The starting design is a 77-residue minibinder modelled against the ATP synthase delta subunit from Myxococcia.

Target sequence: MAAPIGKRYARALLELAQESNQLPKIGKDLDDLDNTWAESAELRAVFATPEVTAEARRKVIEGMAARMGLAPFVKTLLFLLSDRRRMRYLPDVIDAYRLLSESIDKQLRAEITTAVPMPETYYAQVQKELERGTGQKILLTRKEDPSIIGGVITRLGDRVLDGSLKTRLMELQDQLHDR

Starting design: QLKKEFEKMVKLFNRLSKEYIKEIKELEEKLKKASPEEKEEIKAEMEELQKEFQEEFREFMKDMEEMMKEMEEEESQ

Computed backbone of the complex, before any changes:
Amino acid sequence: MAAPIGKRYARALLELAQESNQLPKIGKDLDDLDNTWAESAELRAVFATPEVTAEARRKVIEGMAARMGLAPFVKTLLFLLSDRRRMRYLPDVIDAYRLLSESIDKQLRAEITTAVPMPETYYAQVQKELERGTGQKILLTRKEDPSIIGGVITRLGDRVLDGSLKTRLMELQDQLHDR
Amino acid sequence: QLKKEFEKMVKLFNRLSKEYIKEIKELEEKLKKASPEEKEEIKAEMEELQKEFQEEFREFMKDMEEMMKEMEEEESQ
């Protein structure tokens, strides 16, 4: 594996997918591309043959994107790889993306720690907010730790909850507290 | 349409550039902790990565200049 090149492109795409809340869609598109690339020697030859012009390669990419319904950034990735004659690294990019997104997308495990037991409606709302914020299915684990002061501790896999989600969770806790 | 694609190419390349920069910074940190024998290998790796990044940037700029010319031709027609 040309790990540095494949991993660089995958991390770049992953960051854009996270920012645009398109992780599931881009993941699906890459899976569809992986299958198509593996099954078509003719497709691989188009991008490997020096005599095939950049314009012709671009038209093939536009056709694939339209037929497969590829997300815009996936199409952009293909254009970038094709322009640099790096389409042979497409499987490496997809493999790296899959590995990186799996650390996010194992039904993102969220552990929420509260000082006291909370109602079921609180946990239902927390799960909704996390799924909305991440764009992914959340497996919520509940934990009580009376020693924590001033809030809720939330873990998403190995990552710390981002500030906007933390703020919303604190607002919900305040609502329940005022009651 | 071509303008929207131009913008997406720039966004993707900016993220790719951040990855190159991050890798160079990681090598700089390794260099600070390296034994004298390791330092020459790390310096060579850094130089190769910097050359690769410069070439990527040069090629990307050429691609963007061609795309800008295409946009100008479409407006003229």

Two binder helices lie against a mostly helical patch of the target. The first lays M9, L12 and L16 on the target's surface, with charged side chains alongside. The second presents acidic residues to the target's R8, R84 and R86. All structures and binding effects here are computed predictions, not experimental findings.

## Design 1: E5N

In which direction does E5N shift predicted affinity for the target?

Result: Neither; affinity is likely unchanged. Early in the first helix, the binder's E5 sits near the like-charged E62 of the target. Neutral asparagine only grazes the target's E62 and K75, and removing the possible repulsion brings no evident gain. The starting design remains the working design.

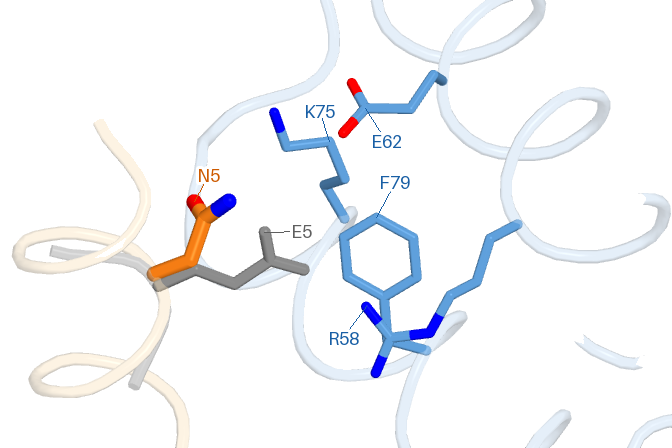
E5N beside target R58, E62, K75 and F79, with the old side chain gray, the new one orange and target residues blue. Each close-up shows one of several predicted models, with close polar atoms joined by dashes; the description keeps to bonds found in a majority of the models.

## Design 2: L2E

Does L2E make this a better or a worse binder in the model?

Result: Neither; it stays comparable. At the tip of the first helix, neither leucine nor glutamate makes lasting contact with the target, which probably explains the indifference. L2 stays.

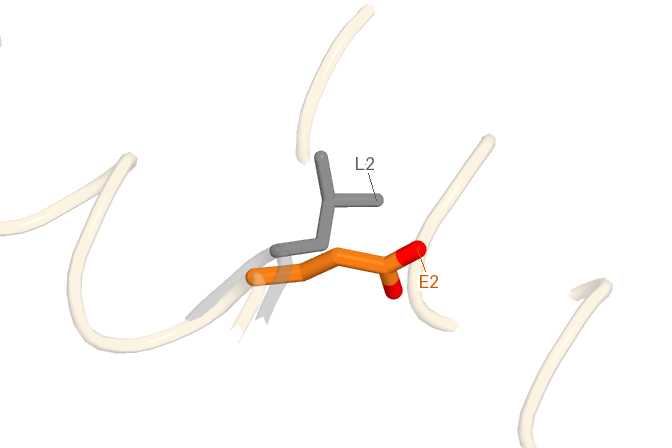
L2E, with the old binder overlaid on the new pose and no target residue near enough to draw.

## Design 3: K8N+K22L

Is predicted binding worse or better with K8N+K22L?

Result: Better. In the first helix, the binder's K8 rests against target P72, F73 and T76, and the shorter asparagine retains the last two. Position 22 has no stable target contact before or after. Leucine generally suits helices, but the contacts do not explain the gain, and neither mutation can be credited alone. Both enter the working design.

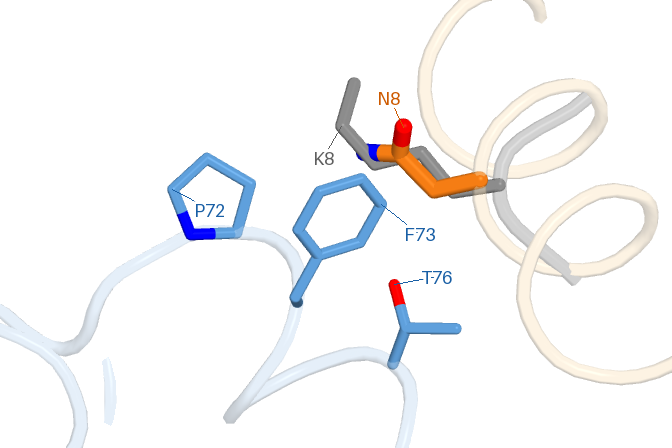
K8N beside target P72, F73 and T76.

## Design 4: Y20R+F60Y

Would you keep the Y20R+F60Y variant or drop it?

Result: Drop it; predicted binding suffers. The first helix's Y20 lies against target R8 and hydrogen-bonds to it. Arginine loses that bond and brings positive charge near target R8 and R86. On the second helix, F60 brushes target R84, while tyrosine makes no lasting contact.

Binder E52 and D63 also lose salt bridges to target R8 and R84, respectively, though binder E59 gains one to R84. Repulsion is a plausible cause, but this design cannot separate the two mutations.

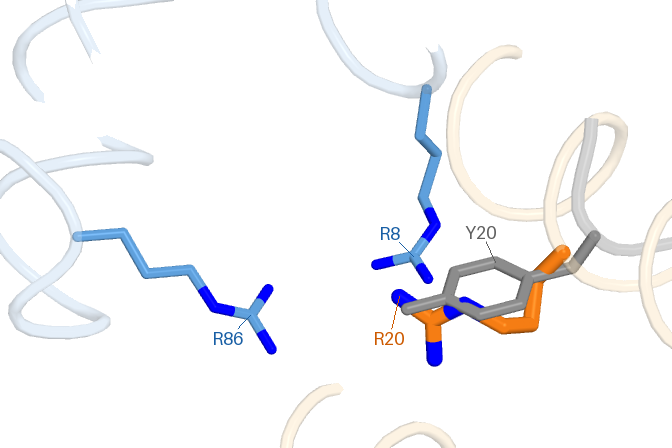
Y20R beside target R8 and R86.

## Design 5: L12V

What is the expected binding outcome of L12V?

Result: Probably diminished binding. The binder's L12, midway along the first helix, nestles among target A12, L16, T76, L77 and L80. The shorter valine no longer reaches A12 or L77, and probably leaves this hydrophobic pocket underfilled. L12 stays.

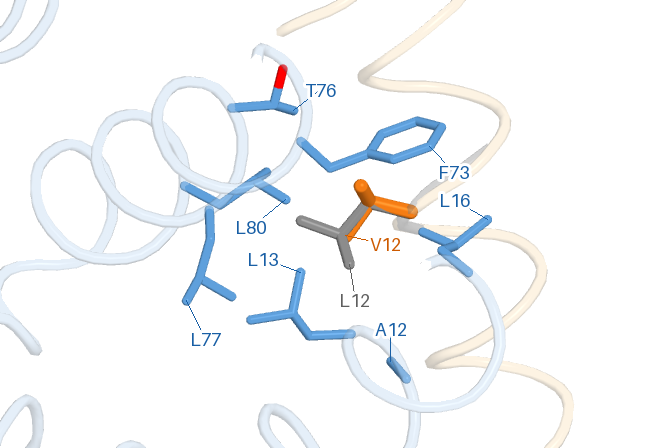
L12V among target A12, L13, L16, F73, T76, L77 and L80.

## Design 6: L16F+E56K

Which way does L16F+E56K move predicted affinity?

Result: Sharply downward. In the working design, the first helix's L16 sits against target R8 and Y9, and the second helix's E56 pairs with target R84 and R86. The variant has no reliably placed complex, so its contacts are unknown. Phenylalanine could crowd its site, and lysine could repel the arginines; either or both may be responsible. The pair is dropped.

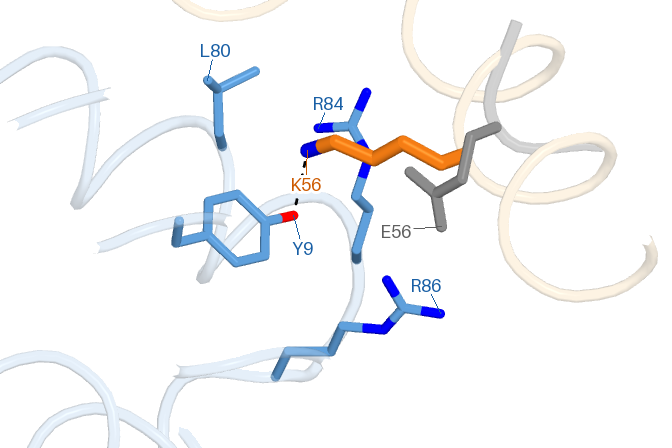
E56K with target Y9, L80, R84 and R86.

## Design 7: R15V

Is the binder expected to be better or worse with R15V?

Result: Neither; it remains comparable. From the first helix, R15 lies across target A12, E15 and L16 and forms salt bridges with target E15 and E19. Valine touches the same three residues but loses both bridges. These charge pairs seem to add little, perhaps because water competes for them. The working design keeps R15.

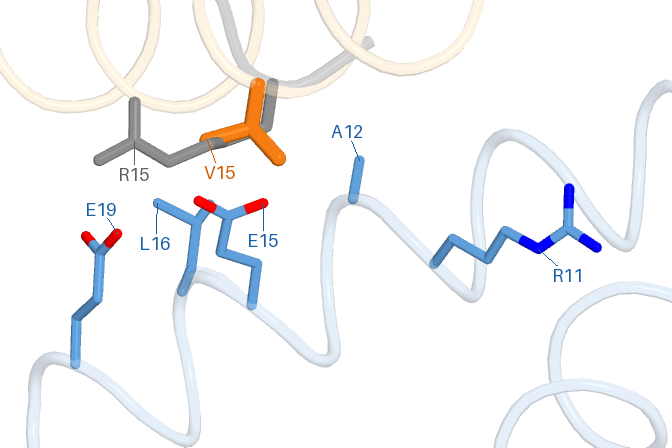
R15V beside target R11, A12, E15, L16 and E19.

## Design 8: E19Y+E23Y

Is modelled binding worse or better with E19Y+E23Y?

Result: Neither; it is about the same. On the first helix, binder E19 touches target R8 and R11, close to the like-charged target E15. Tyrosine instead contacts R11 and A12 and hydrogen-bonds to E15. A turn later, binder E23 bridges to target R8, whereas Y23 makes no stable contact. Gains and losses may cancel, and neither mutation is kept.

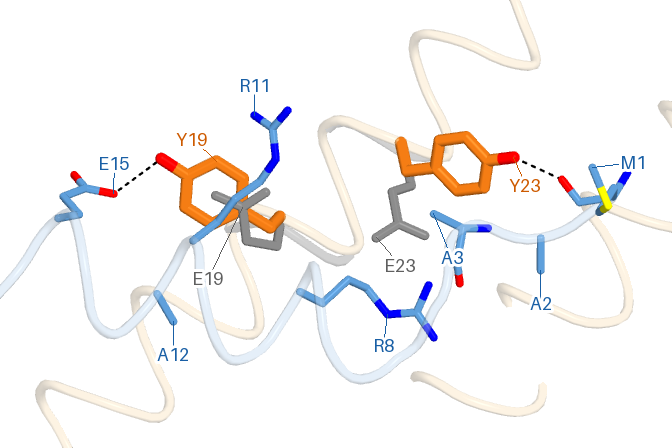
E19Y+E23Y with target residues including R8, R11, A12 and E15.

## Design 9: L12Y+R15Q

Should the L12Y+R15Q variant be kept or dropped?

Result: Drop it; predicted binding suffers badly. In the hydrophobic pocket, binder Y12 gives up target A12, reaches target L13 and F73, and hydrogen-bonds to the F73 backbone. Binder Q15 keeps arginine's packing but loses its salt bridges, and binder K18 loses its bridge to target E15.

Since R15V gives up the same arginine bridges without apparent cost, the bulky, polar tyrosine is the likelier cause, though it is not tested alone. Touching more residues need not mean fitting better.

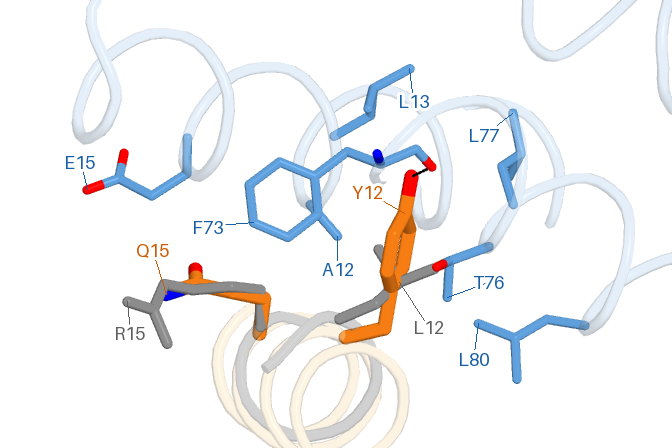
L12Y+R15Q among target A12, L13, E15, F73, T76, L77 and L80.

## Design 10: E23A

What is E23A expected to do to binding?

Result: Probably little. Alanine removes the salt bridge from the binder's first helix to target R8 and makes no lasting contact itself. The bridge appears dispensable, perhaps because binder E52 also pairs with that arginine. E23 stays.

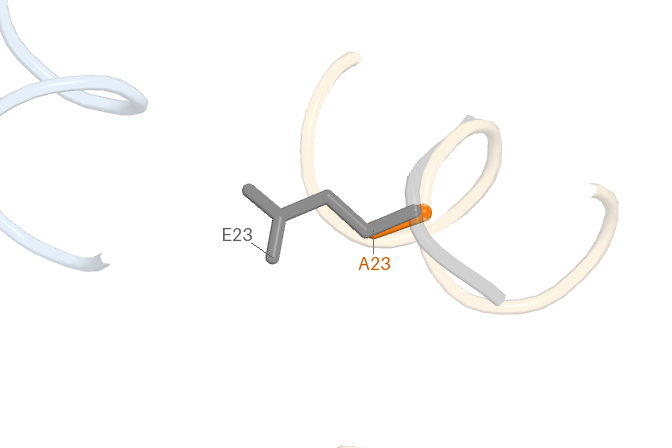
E23A, with the old binder overlaid on the new pose and no target residue within drawing range.

## Design 11: L16I

In which direction does L16I shift predicted affinity?

Result: Neither; affinity likely holds steady. At binder position 16, isoleucine sits against target R8 and Y9 as leucine does, so a hydrophobic side chain of equal size seems to serve. Binder E56 trades its bridge to target R84 for a hydrogen bond to target Y9. The working design retains leucine.

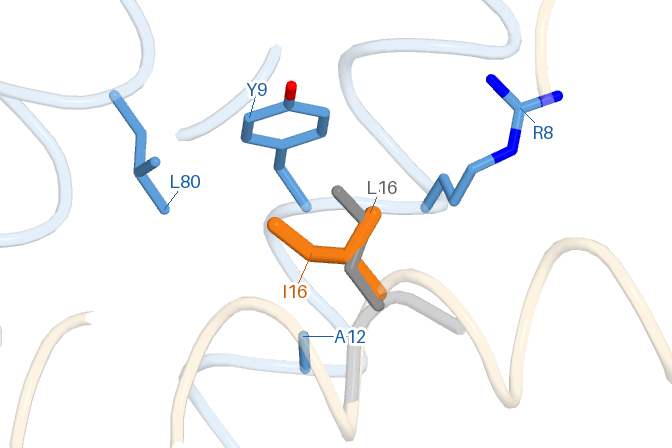
L16I beside target R8, Y9, A12 and L80.

## Design 12: K18R

Does the model rate the binder better or worse with K18R?

Result: Neither; the two are comparable. The first helix's K18 rests on target E15 and forms a salt bridge with it. Arginine loses the packing but preserves the bridge, which may be enough here. Binder D63 also loses its bridge to target R84, with no evident net cost. K18 stays.

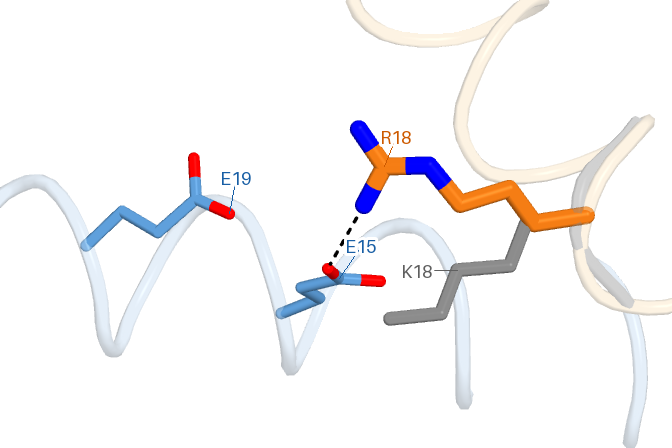
K18R beside target E15 and E19.

## Design 13: Y20K

Is binding predicted to be worse or better with Y20K?

Result: Much worse. Lysine still touches target R8, but replaces the binder tyrosine's ring and hydrogen bond with a like charge. Binder E52 loses its bridge to R8, and a new one from binder E59 to target R84 does not make up the loss. Together with Y20R+F60Y, this suggests that position 20 needs its tyrosine, rejects positive charge, or both. Y20 stays.

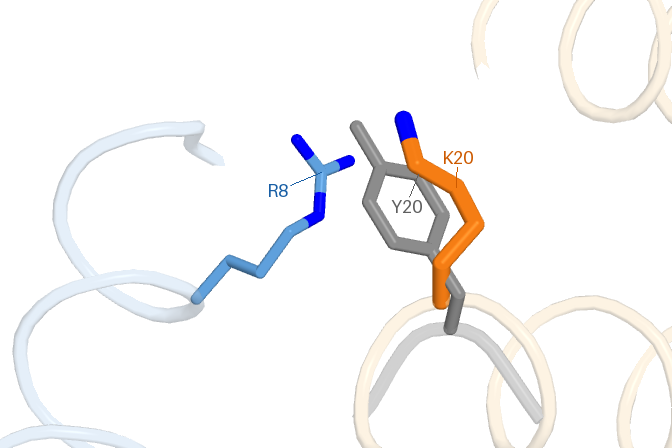
Y20K beside target R8.

## Design 14: D63R

Would you keep D63R or drop it?

Result: Keep it; predicted binding improves. On the second helix, D63 pairs with target R84 but sits near the acidic target D83. Arginine forms a salt bridge with D83 and leans on target R58, despite their shared charge.

Target R84 now pairs with binder E52 and E55, although E52 leaves target R8, and binder E56 hydrogen-bonds to target Y9. Turning repulsion into attraction probably helps, as may this reshuffling. D63R joins the working design.

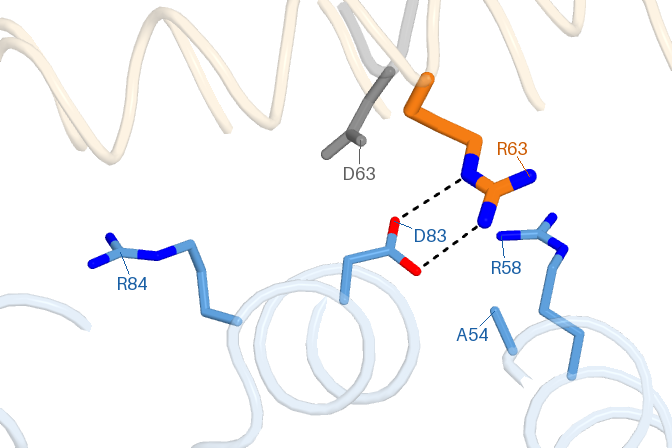
D63R among target A54, R58, D83 and R84.

## Design 15: E52D

What binding outcome is expected from E52D?

Result: Probably improved binding. The second helix's E52 bridges to target R84 and R86. Aspartate keeps both, adds a bridge to target R8 and makes a backbone hydrogen bond with R84. Binder Y20 also gains a hydrogen bond to R86, and binder E23 settles against R8. The shorter acid seems to fit the arginine cluster better, and it is kept.

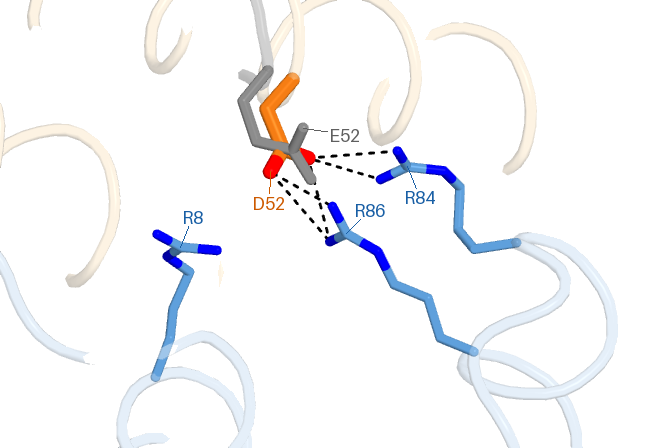
E52D among target R8, R84 and R86.

## The final design

The best design overall carries K8N+K22L+E52D+D63R. It is predicted to bind much better than the start, with a confidently modelled interface.

Final sequence: QLKKEFENMVKLFNRLSKEYILEIKELEEKLKKASPEEKEEIKAEMEELQKDFQEEFREFMKRMEEMMKEMEEEESQ

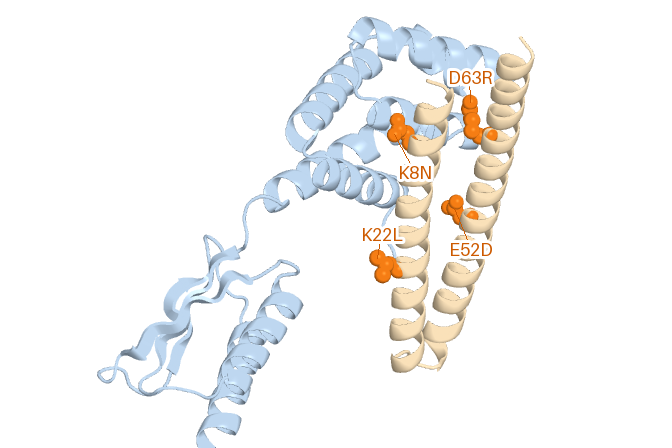
The final complex, with the target pale blue, the binder pale orange and side chains that differ from the start as orange spheres.

## What this target wants

The predictions favor leucine at binder position 12, in the pocket around target L16, T76, L77 and L80. Valine does worse, and so does tyrosine when combined with R15Q. Binder position 16 accepts leucine or isoleucine against target R8 and Y9.

Around the target's R8, R84 and R86, the model favors tyrosine at binder position 20 and aspartate at 52, with E56 nearby in every improved design. Positive charge at 20 is best avoided, as is the combination L16F+E56K. Binder position 63, which faces target D83, prefers arginine to aspartate.

The binder's N8 and L22 are favored as a pair. Positions 2, 5, 15, 18, 19 and 23 tolerate the mutations tried, suggesting that the fit at 12 and the chemistry around the target's arginines matter more than these outlying positions.